The target is a response regulator from Bradyrhizobium, or possibly one domain of it. The site studied here was a mostly helical surface with a few adjoining loop residues, and the binder was a nanobody.

Target sequence: MTLSIFLVEDEAVIRMMIADMVESLGHQIAAEAGDIDPALELARSAAFDFAIIDMNLHGLMSFPIADAIAARHIPFIFASGYDSARAADRHQKVLVLQKPFTIDRLQSAIHEAVQAQRN

Starting nanobody: QVQLVESGGGLVQAGGSLRLSCAASGYTDTISVVGWFRQAPGKEREGVAAMRSRSGETLYADSVKGRFTISRDKGKNTVYLQMDSLKPEDTATYYCAALTITPSLSSRIHWGQGTQVTVSS

Folding the sequences together gives this model.
């Protein structure tokens, strides 16, 4: 199954590495963003099947982006650094993938998030 | 495994140039993305430039666009960072980093030991 993925990550080199992992898994990058406002615009309007959303963007929580994606019923995961902020109550069941992560951990997280949405 | 060794750092006057080298050895065919990060004292490590191995696509941090150029020597498994018009705020330890992805979809980010760049005003 090939997914069309929206990727939100503020550090550009890390974003390229994650995109490369996504493509190596046989998926496609539909859109990318590094800041809250462009990410929110894309979350509301862009076509994608799945999203990977950094929880912290330039020191701000990405929950408005997650809200927009959830409202469209599109599955997603959070990516988070070492000292993860806790997800808002409305996103407590969303899988959080701890950075740095490996491609096999990314594959498993995507699979689990897709399966959870279908059930 | 992949090993990364940086060289070419040093002290340079503002407006000057340096060229950093990153020599890769080991299972270098698994390198999928290679690039440069830097860390100044008391600051978080930040990405500077990167290149996808297959396509040659490059990316730069906004703070270095137009001044820094990432390139590679295909025959020597060496990646370069040409740094022109250097500013005191470019002072940092510069690290080479590589994302490896094996055919069995195992991955890892490898880091070099770093090379110091000091730009005096």
């Amino acid at each position: 199954m090939t997914l069309s993925i929206f990727l939100v990550e503020d550090e550009a080199v890390i974003r390229m590495m994650i995109a490369d992992m996504v493509e190596s898994l046989g998926h496609q990058i539909a859109a990318e963003a590094g800041d809250i406002d462009p990410a929110l615009e894309l979350a509301r309007s862009a076509a994608f099947d799945f999203a990977i959303i950094d929880m912290n963007l330039h020191g701000l929580m990405s929950f408005p982006i997650a809200d927009a994606i959830a409202a469209r019923h599109i599955p997603f995961i959070f990516a988070s650094g070492y000292d993860s902020a806790r997800a808002a109550d409305r996103h407590q069941k969303v899988l959080v993938l701890q950075k740095p992560f490996t491609i096999d951990r990314l594959q498993s997280a995507i699979h689990e998030a897709v399966q959870a949405q279908r059930n | 495994q992949v090993q990364l060794v940086e060289s070419g750092g040093g002290l340079v006057q503002a407006g000057g140039s340096l060229r950093l080298s990153c020599a890769a050895s080991g299972y270098t065919d698994t390198i999928s993305v290679v690039g440069w990060f830097r860390q100044a004292p008391g600051k978080e490590r930040e990405g500077v430039a990167a290149m996808r191995s297959r396509s040659g696509e490059t990316l730069y941090a906004d703070s270095v666009k137009g001044r820094f150029t990432i390139s590679r020597d295909k025959g020597k498994n060496t990646v370069y960072l040409q740094m022109d018009s250097l500013k005191p705020e470019d002072t940092a330890t510069y690290y080479c980093a590589a994302l490896t992805i094996t055919p069995s979809l195992s991955s890892r980010i490898h880091w070099g030991q770093g090379t110091q760049v000091t730009v005096s005003s």

Numbering is sequential along each chain. The site ran from target E11 to L25 and also took in Y82, P100 and T102 to D104. All structures and effects came from computation, and none was confirmed by experiment. Each mutant was made from and compared with the template, the best nanobody up to that point.

## Mutant 1: position 107

The first edit was S to V at position 107, in CDR3. The serine had rested against target I103 and hydrogen-bonded to its backbone. Predicted affinity fell sharply, and the complex could not be modelled reliably. Valine has no hydroxyl, and its branched side chain may have been too bulky here.

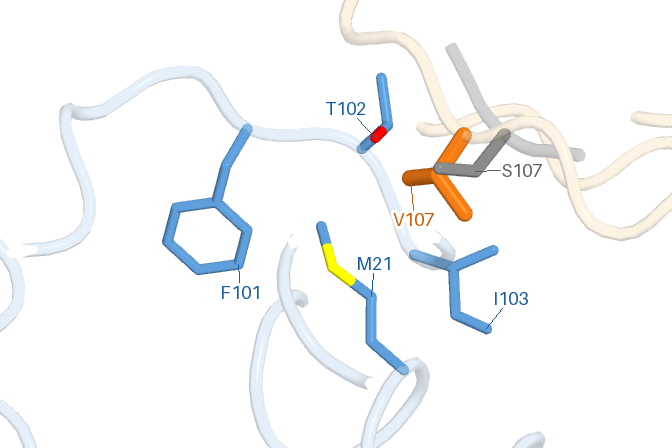
S to V at position 107, with the old side chain gray, the new one orange, and target M21, F101, T102 and I103 blue. Dashes in these pictures mark polar contacts in a single prediction; a bond that most other predictions lack is treated as absent in the text.

## Mutant 2: positions 32 and 99

This mutant combined S to R at position 32, in CDR1, with L to Y at position 99, in CDR3. The serine had hydrogen-bonded to target D20, and the leucine had lain against target M17 and M21. Predicted affinity decreased.

The arginine formed a salt bridge with target D20 and a hydrogen bond to S24, while the tyrosine touched M17, D20 and M21. However, binder I101 lost target M21 and S24, binder V33 lost D20, and binder D62 approached the like-charged target D35. The ring may have displaced its neighbors, but this pair alone could not assign blame.

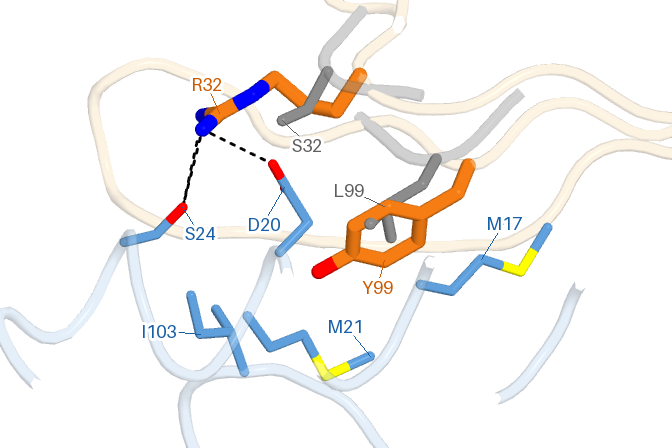
S to R at position 32 and L to Y at position 99, with target M17, D20, M21 and S24.

## Mutant 3: position 101

The edit was I to L at position 101, where the CDR3 isoleucine had touched target M21, S24 and I103. Predicted affinity fell. Leucine kept only M21, suggesting that isoleucine's branching fitted this patch better.

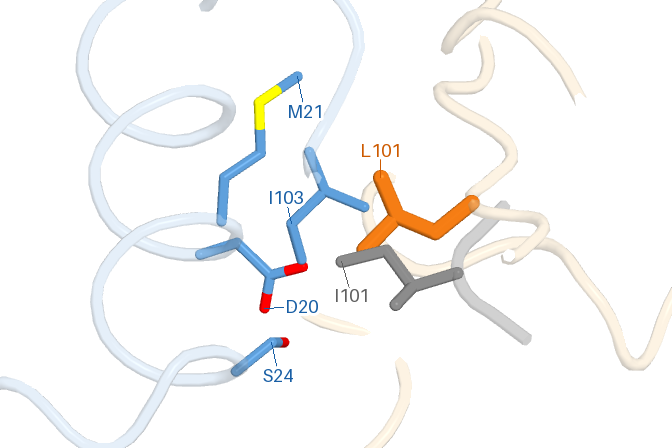
I to L at position 101, with target M21, S24 and I103.

## Mutant 4: positions 29 and 32

Here D to S at position 29 accompanied S to R at position 32. The aspartate had made no lasting target contact, while serine 32 had hydrogen-bonded to target D20. Predicted affinity rose, and both edits entered the template.

Binder R32 again paired with target D20 and hydrogen-bonded to S24, although binder I101 lost S24. Binder S29 stayed out of contact. The salt bridge was a plausible cause, but neither edit was tested alone. The result also cast suspicion on the tyrosine in mutant 2.

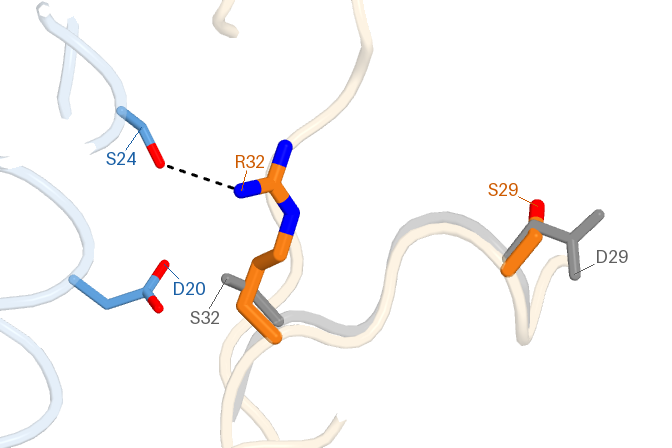
D to S at position 29 and S to R at position 32, with target D20 and S24.

## Mutant 5: position 33

In CDR1, the edit was V to T at position 33. The valine had sat against target M16, M17 and D20. A large decrease in predicted affinity followed. Threonine kept both methionines and hydrogen-bonded to D20, but binder R32 lost its salt bridge there. The hydroxyl may have competed for the aspartate while making the methionine contact less hydrophobic.

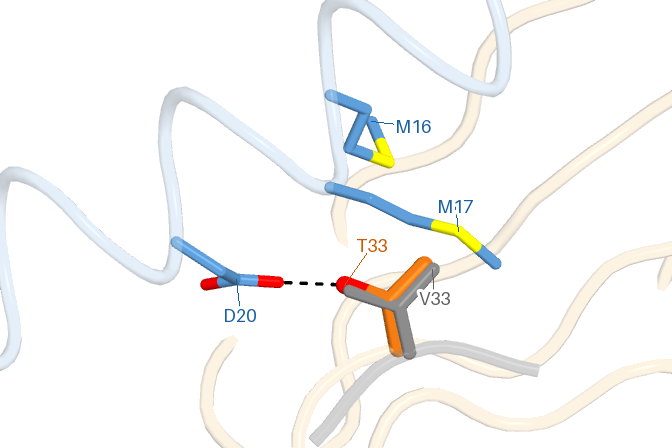
V to T at position 33, with target M16, M17 and D20.

## Mutant 6: position 107

Next came S to G at position 107, removing the side chain that had touched and hydrogen-bonded to target I103. Predicted affinity increased, and the glycine was carried forward.

It bonded to I103 backbone to backbone. Binder L99 gained target D20, and binder I101 and L105 both reached target S24, with L105 leaving I103. Having no side chain probably let the loop settle against the helix.

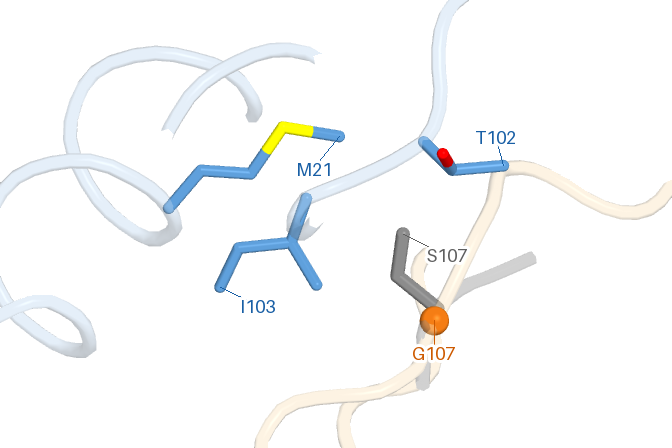
S to G at position 107, with target M21, T102 and I103.

## Mutant 7: positions 97 and 99

Two CDR3 edits came together, A to P at position 97 and L to F at position 99. The alanine had grazed target M17, and the leucine had contacted M17, D20 and M21. Predicted affinity fell steeply, and no dependable complex emerged. Proline could have distorted the base of the loop, or the ring could have crowded the interface.

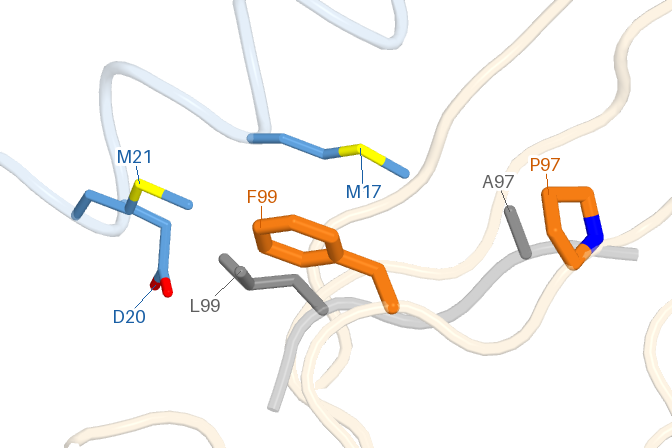
A to P at position 97 and L to F at position 99, with target M17, D20 and M21.

## Mutant 8: position 99

L to F at position 99 was then made alone, replacing the leucine that spanned target M17, D20 and M21. This was enough for a large fall in predicted affinity. Phenylalanine kept the methionines, but binder I101 and L105 lost target S24, and binder G107 lost its backbone bond. A rigid ring seemed to unseat the rest of CDR3.

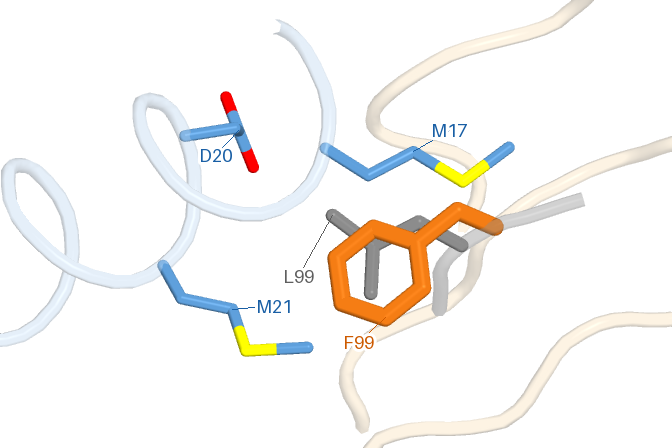
L to F at position 99, with target M17, D20 and M21.

## Mutant 9: position 109

The edit was I to L at position 109, a CDR3 residue that had leaned on target M17. Predicted affinity decreased greatly. Leucine still touched M17, yet binder L99 lost target D20, binder L105 lost S24, and binder G107 lost its bond to I103. Isoleucine's shape may have braced the loop.

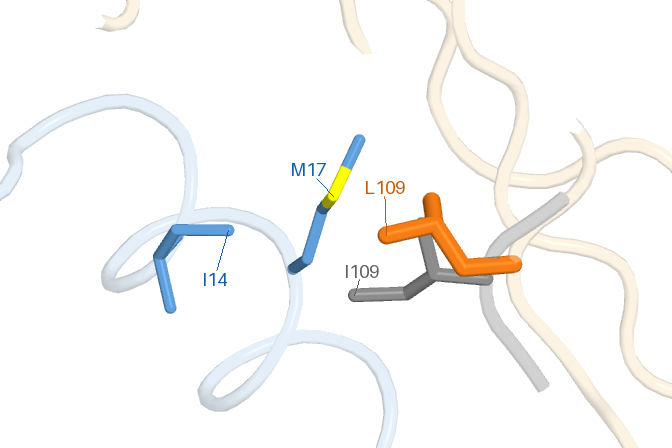
I to L at position 109, with target I14 and M17.

## Mutant 10: position 105

This mutant carried L to K at position 105, in CDR3, where leucine had touched target S24. Predicted affinity fell. Lysine kept that contact and hydrogen-bonded to the S24 backbone, while binder R32 lost its own bond to S24. The two positive side chains may have competed for the same spot.

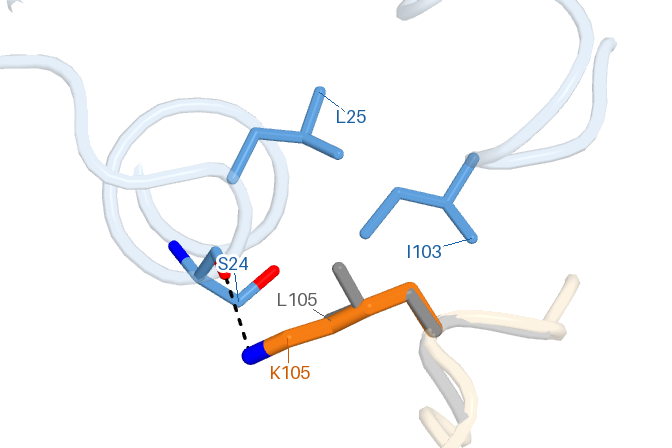
L to K at position 105, with target S24, L25 and I103.

## Mutant 11: positions 35 and 109

G to Y at position 35, in CDR1, was paired with I to Y at position 109. The glycine had only brushed target V13 and M17, and the isoleucine had rested on M17. There was a steep fall in predicted affinity.

Both tyrosines touched target M17 and made hydrogen bonds, but the nanobody shifted. Binder R32 lost target D20 and S24, and binder E46 neared the like-charged target E11. The two rings together probably did not fit the original arrangement.

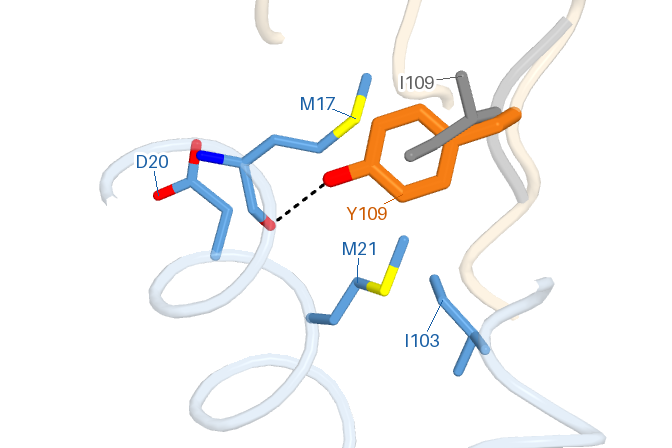
I to Y at position 109, with the old binder laid onto the new pose beside target M17, D20, M21 and I103.

## Mutant 12: positions 35 and 106

The edits were G to E at position 35 and S to V at position 106. The old residues had made only glancing contacts, the glycine with target V13 and M17 and the serine with target I103. Predicted affinity decreased sharply, and the nanobody's placement became uncertain. Burying a charge against hydrophobic residues may have been costly, though the valine could also have contributed.

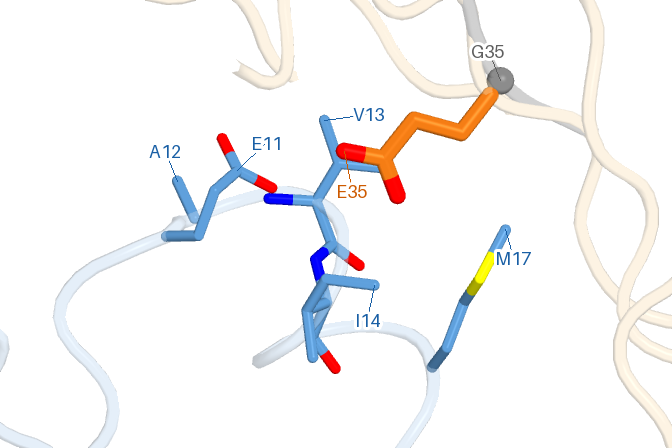
G to E at position 35, with the mutant laid onto the template's pose beside target V13, I14 and M17.

## Mutant 13: position 99

With L to T at position 99, a smaller, polar residue replaced the leucine touching target M17, D20 and M21. Predicted affinity fell a long way. Threonine reached only M17, binder I101 lost target M21, and binder L105 moved from target S24 to I103 and D104. Threonine was probably too short and polar for a space that rings had also fitted poorly.

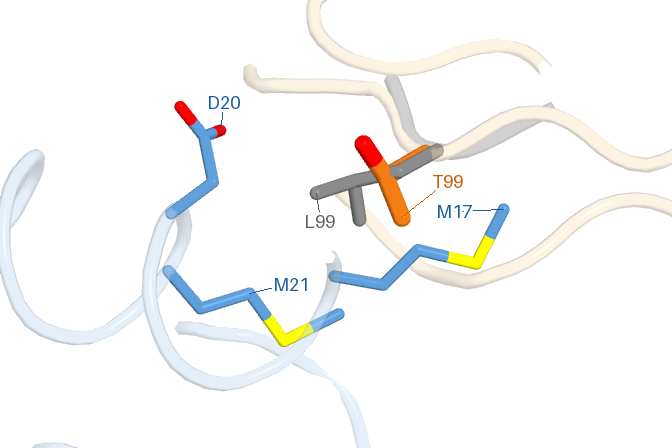
L to T at position 99, with target M17, D20 and M21.

## Mutant 14: position 33

The edit was V to Y at position 33, where valine had nestled against target M16, M17 and D20. The decrease in predicted affinity was large, and the modelled complex was unreliable. Taken with the threonine result, this suggested a need for a side chain both small and nonpolar.

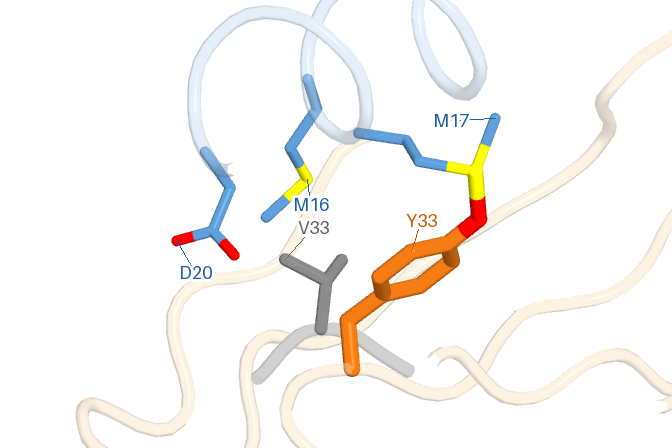
V to Y at position 33, with target M16, M17 and D20.

## Mutant 15: positions 105 and 107

This mutant joined L to H at position 105 with G to F at position 107. The leucine had touched target S24, and the glycine had bonded to the backbone of target I103. Predicted affinity fell heavily, leaving no trustworthy binding arrangement. Crowding at 107 would agree with the earlier valine result, but the histidine's share remained unknown.

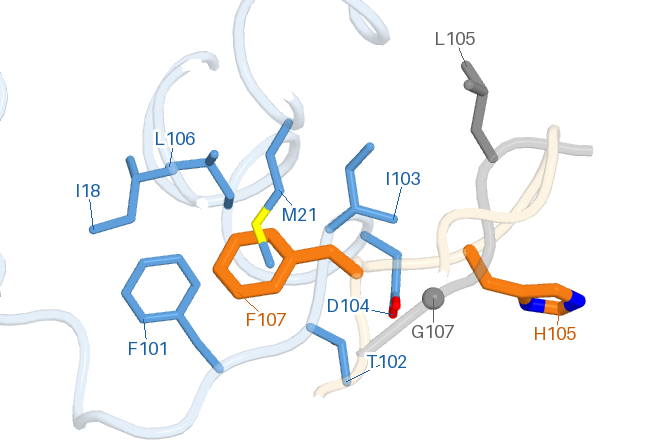
L to H at position 105 and G to F at position 107, laid onto the template's pose beside target M21, F101, T102 and I103.

## Mutant 16: position 107

G to N at position 107 replaced the glycine whose backbone had bonded to target I103. Predicted affinity decreased steeply. Asparagine touched target M21 and T102 and hydrogen-bonded to the backbones of F101 and I103. Meanwhile binder L99 lost target D20, and binder I101 lost S24. Its bulk probably held the loop away from the helix, outweighing the new bonds.

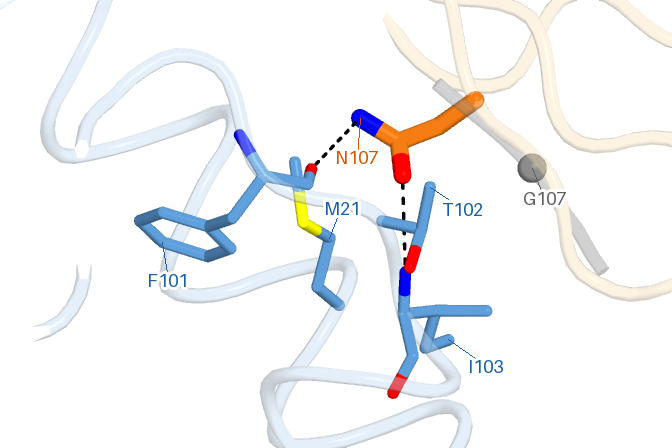
G to N at position 107, with target M21, F101, T102 and I103.

## Mutant 17: position 59

In CDR2, the edit was L to V at position 59. In the template, this leucine had contacted target A12 and M16. Predicted affinity rose, so valine joined the template.

It kept both contacts and added target V13, while binder F37 gained target M17. The shorter side chain may have allowed closer packing here, although binder L99 lost target D20 and binder G107 lost its backbone bond.

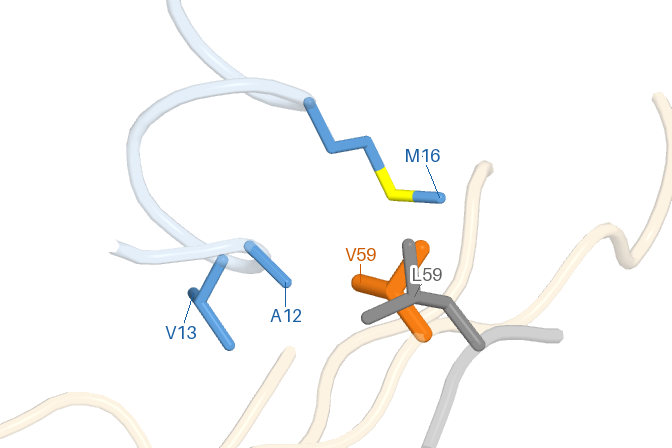
L to V at position 59, with target A12, V13 and M16.

## Mutant 18: positions 28 and 100

The edits were T to I at position 28 and T to E at position 100. Neither threonine had touched the target consistently. Predicted affinity was essentially unchanged, and the template was retained. The new residues also stayed out of contact, which probably explained the lack of effect.

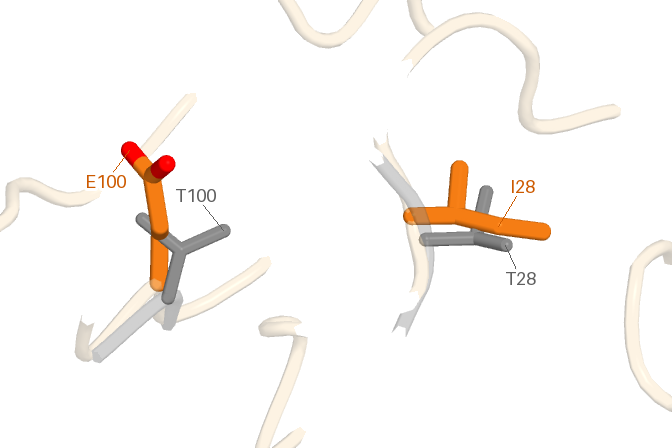
T to I at position 28 and T to E at position 100, with no target residue near enough to be drawn.

## The resulting design

The best design was mutant 17, carrying D to S at position 29, S to R at position 32, L to V at position 59 and S to G at position 107. Its predicted affinity was far above that of the starting nanobody, and its interface was modelled with confidence.

Final nanobody: QVQLVESGGGLVQAGGSLRLSCAASGYTSTIRVVGWFRQAPGKEREGVAAMRSRSGETVYADSVKGRFTISRDKGKNTVYLQMDSLKPEDTATYYCAALTITPSLSGRIHWGQGTQVTVSS

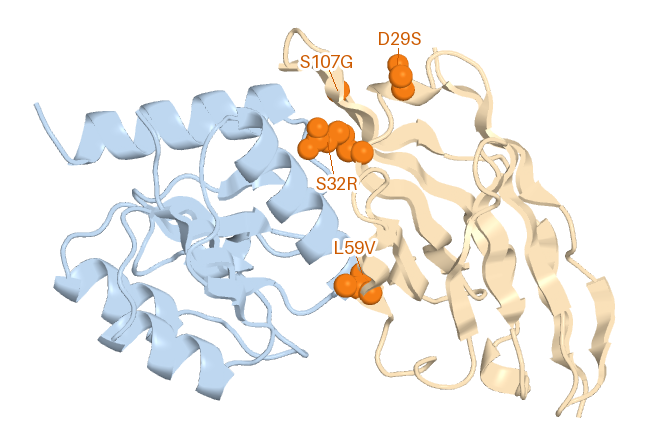
The whole final complex, with the target pale blue, the binder pale orange and the side chains that differ from the start as orange spheres.

The predictions favored close hydrophobic packing over target V13, M16, M17 and M21. On the binder, this meant valine at 33 and 59, leucine at 99 and isoleucine at 101 and 109, supported by F37 and A50, which were never varied. Beside that patch, binder R32 and R52 both paired with target D20, and R52 also paired with target E23. Glycine was preferred at binder position 107, even though its backbone bond was absent from the final model.

The predictions disfavored rings or threonine at binder positions 33 and 99, leucine at 101 or 109, lysine at 105 and anything larger than serine at 107. Large residues at 35 also fared badly, though only in paired edits. Above all, the models rewarded side chains that fitted without disturbing their neighbors, and a new hydrogen bond seldom made up for contacts lost elsewhere.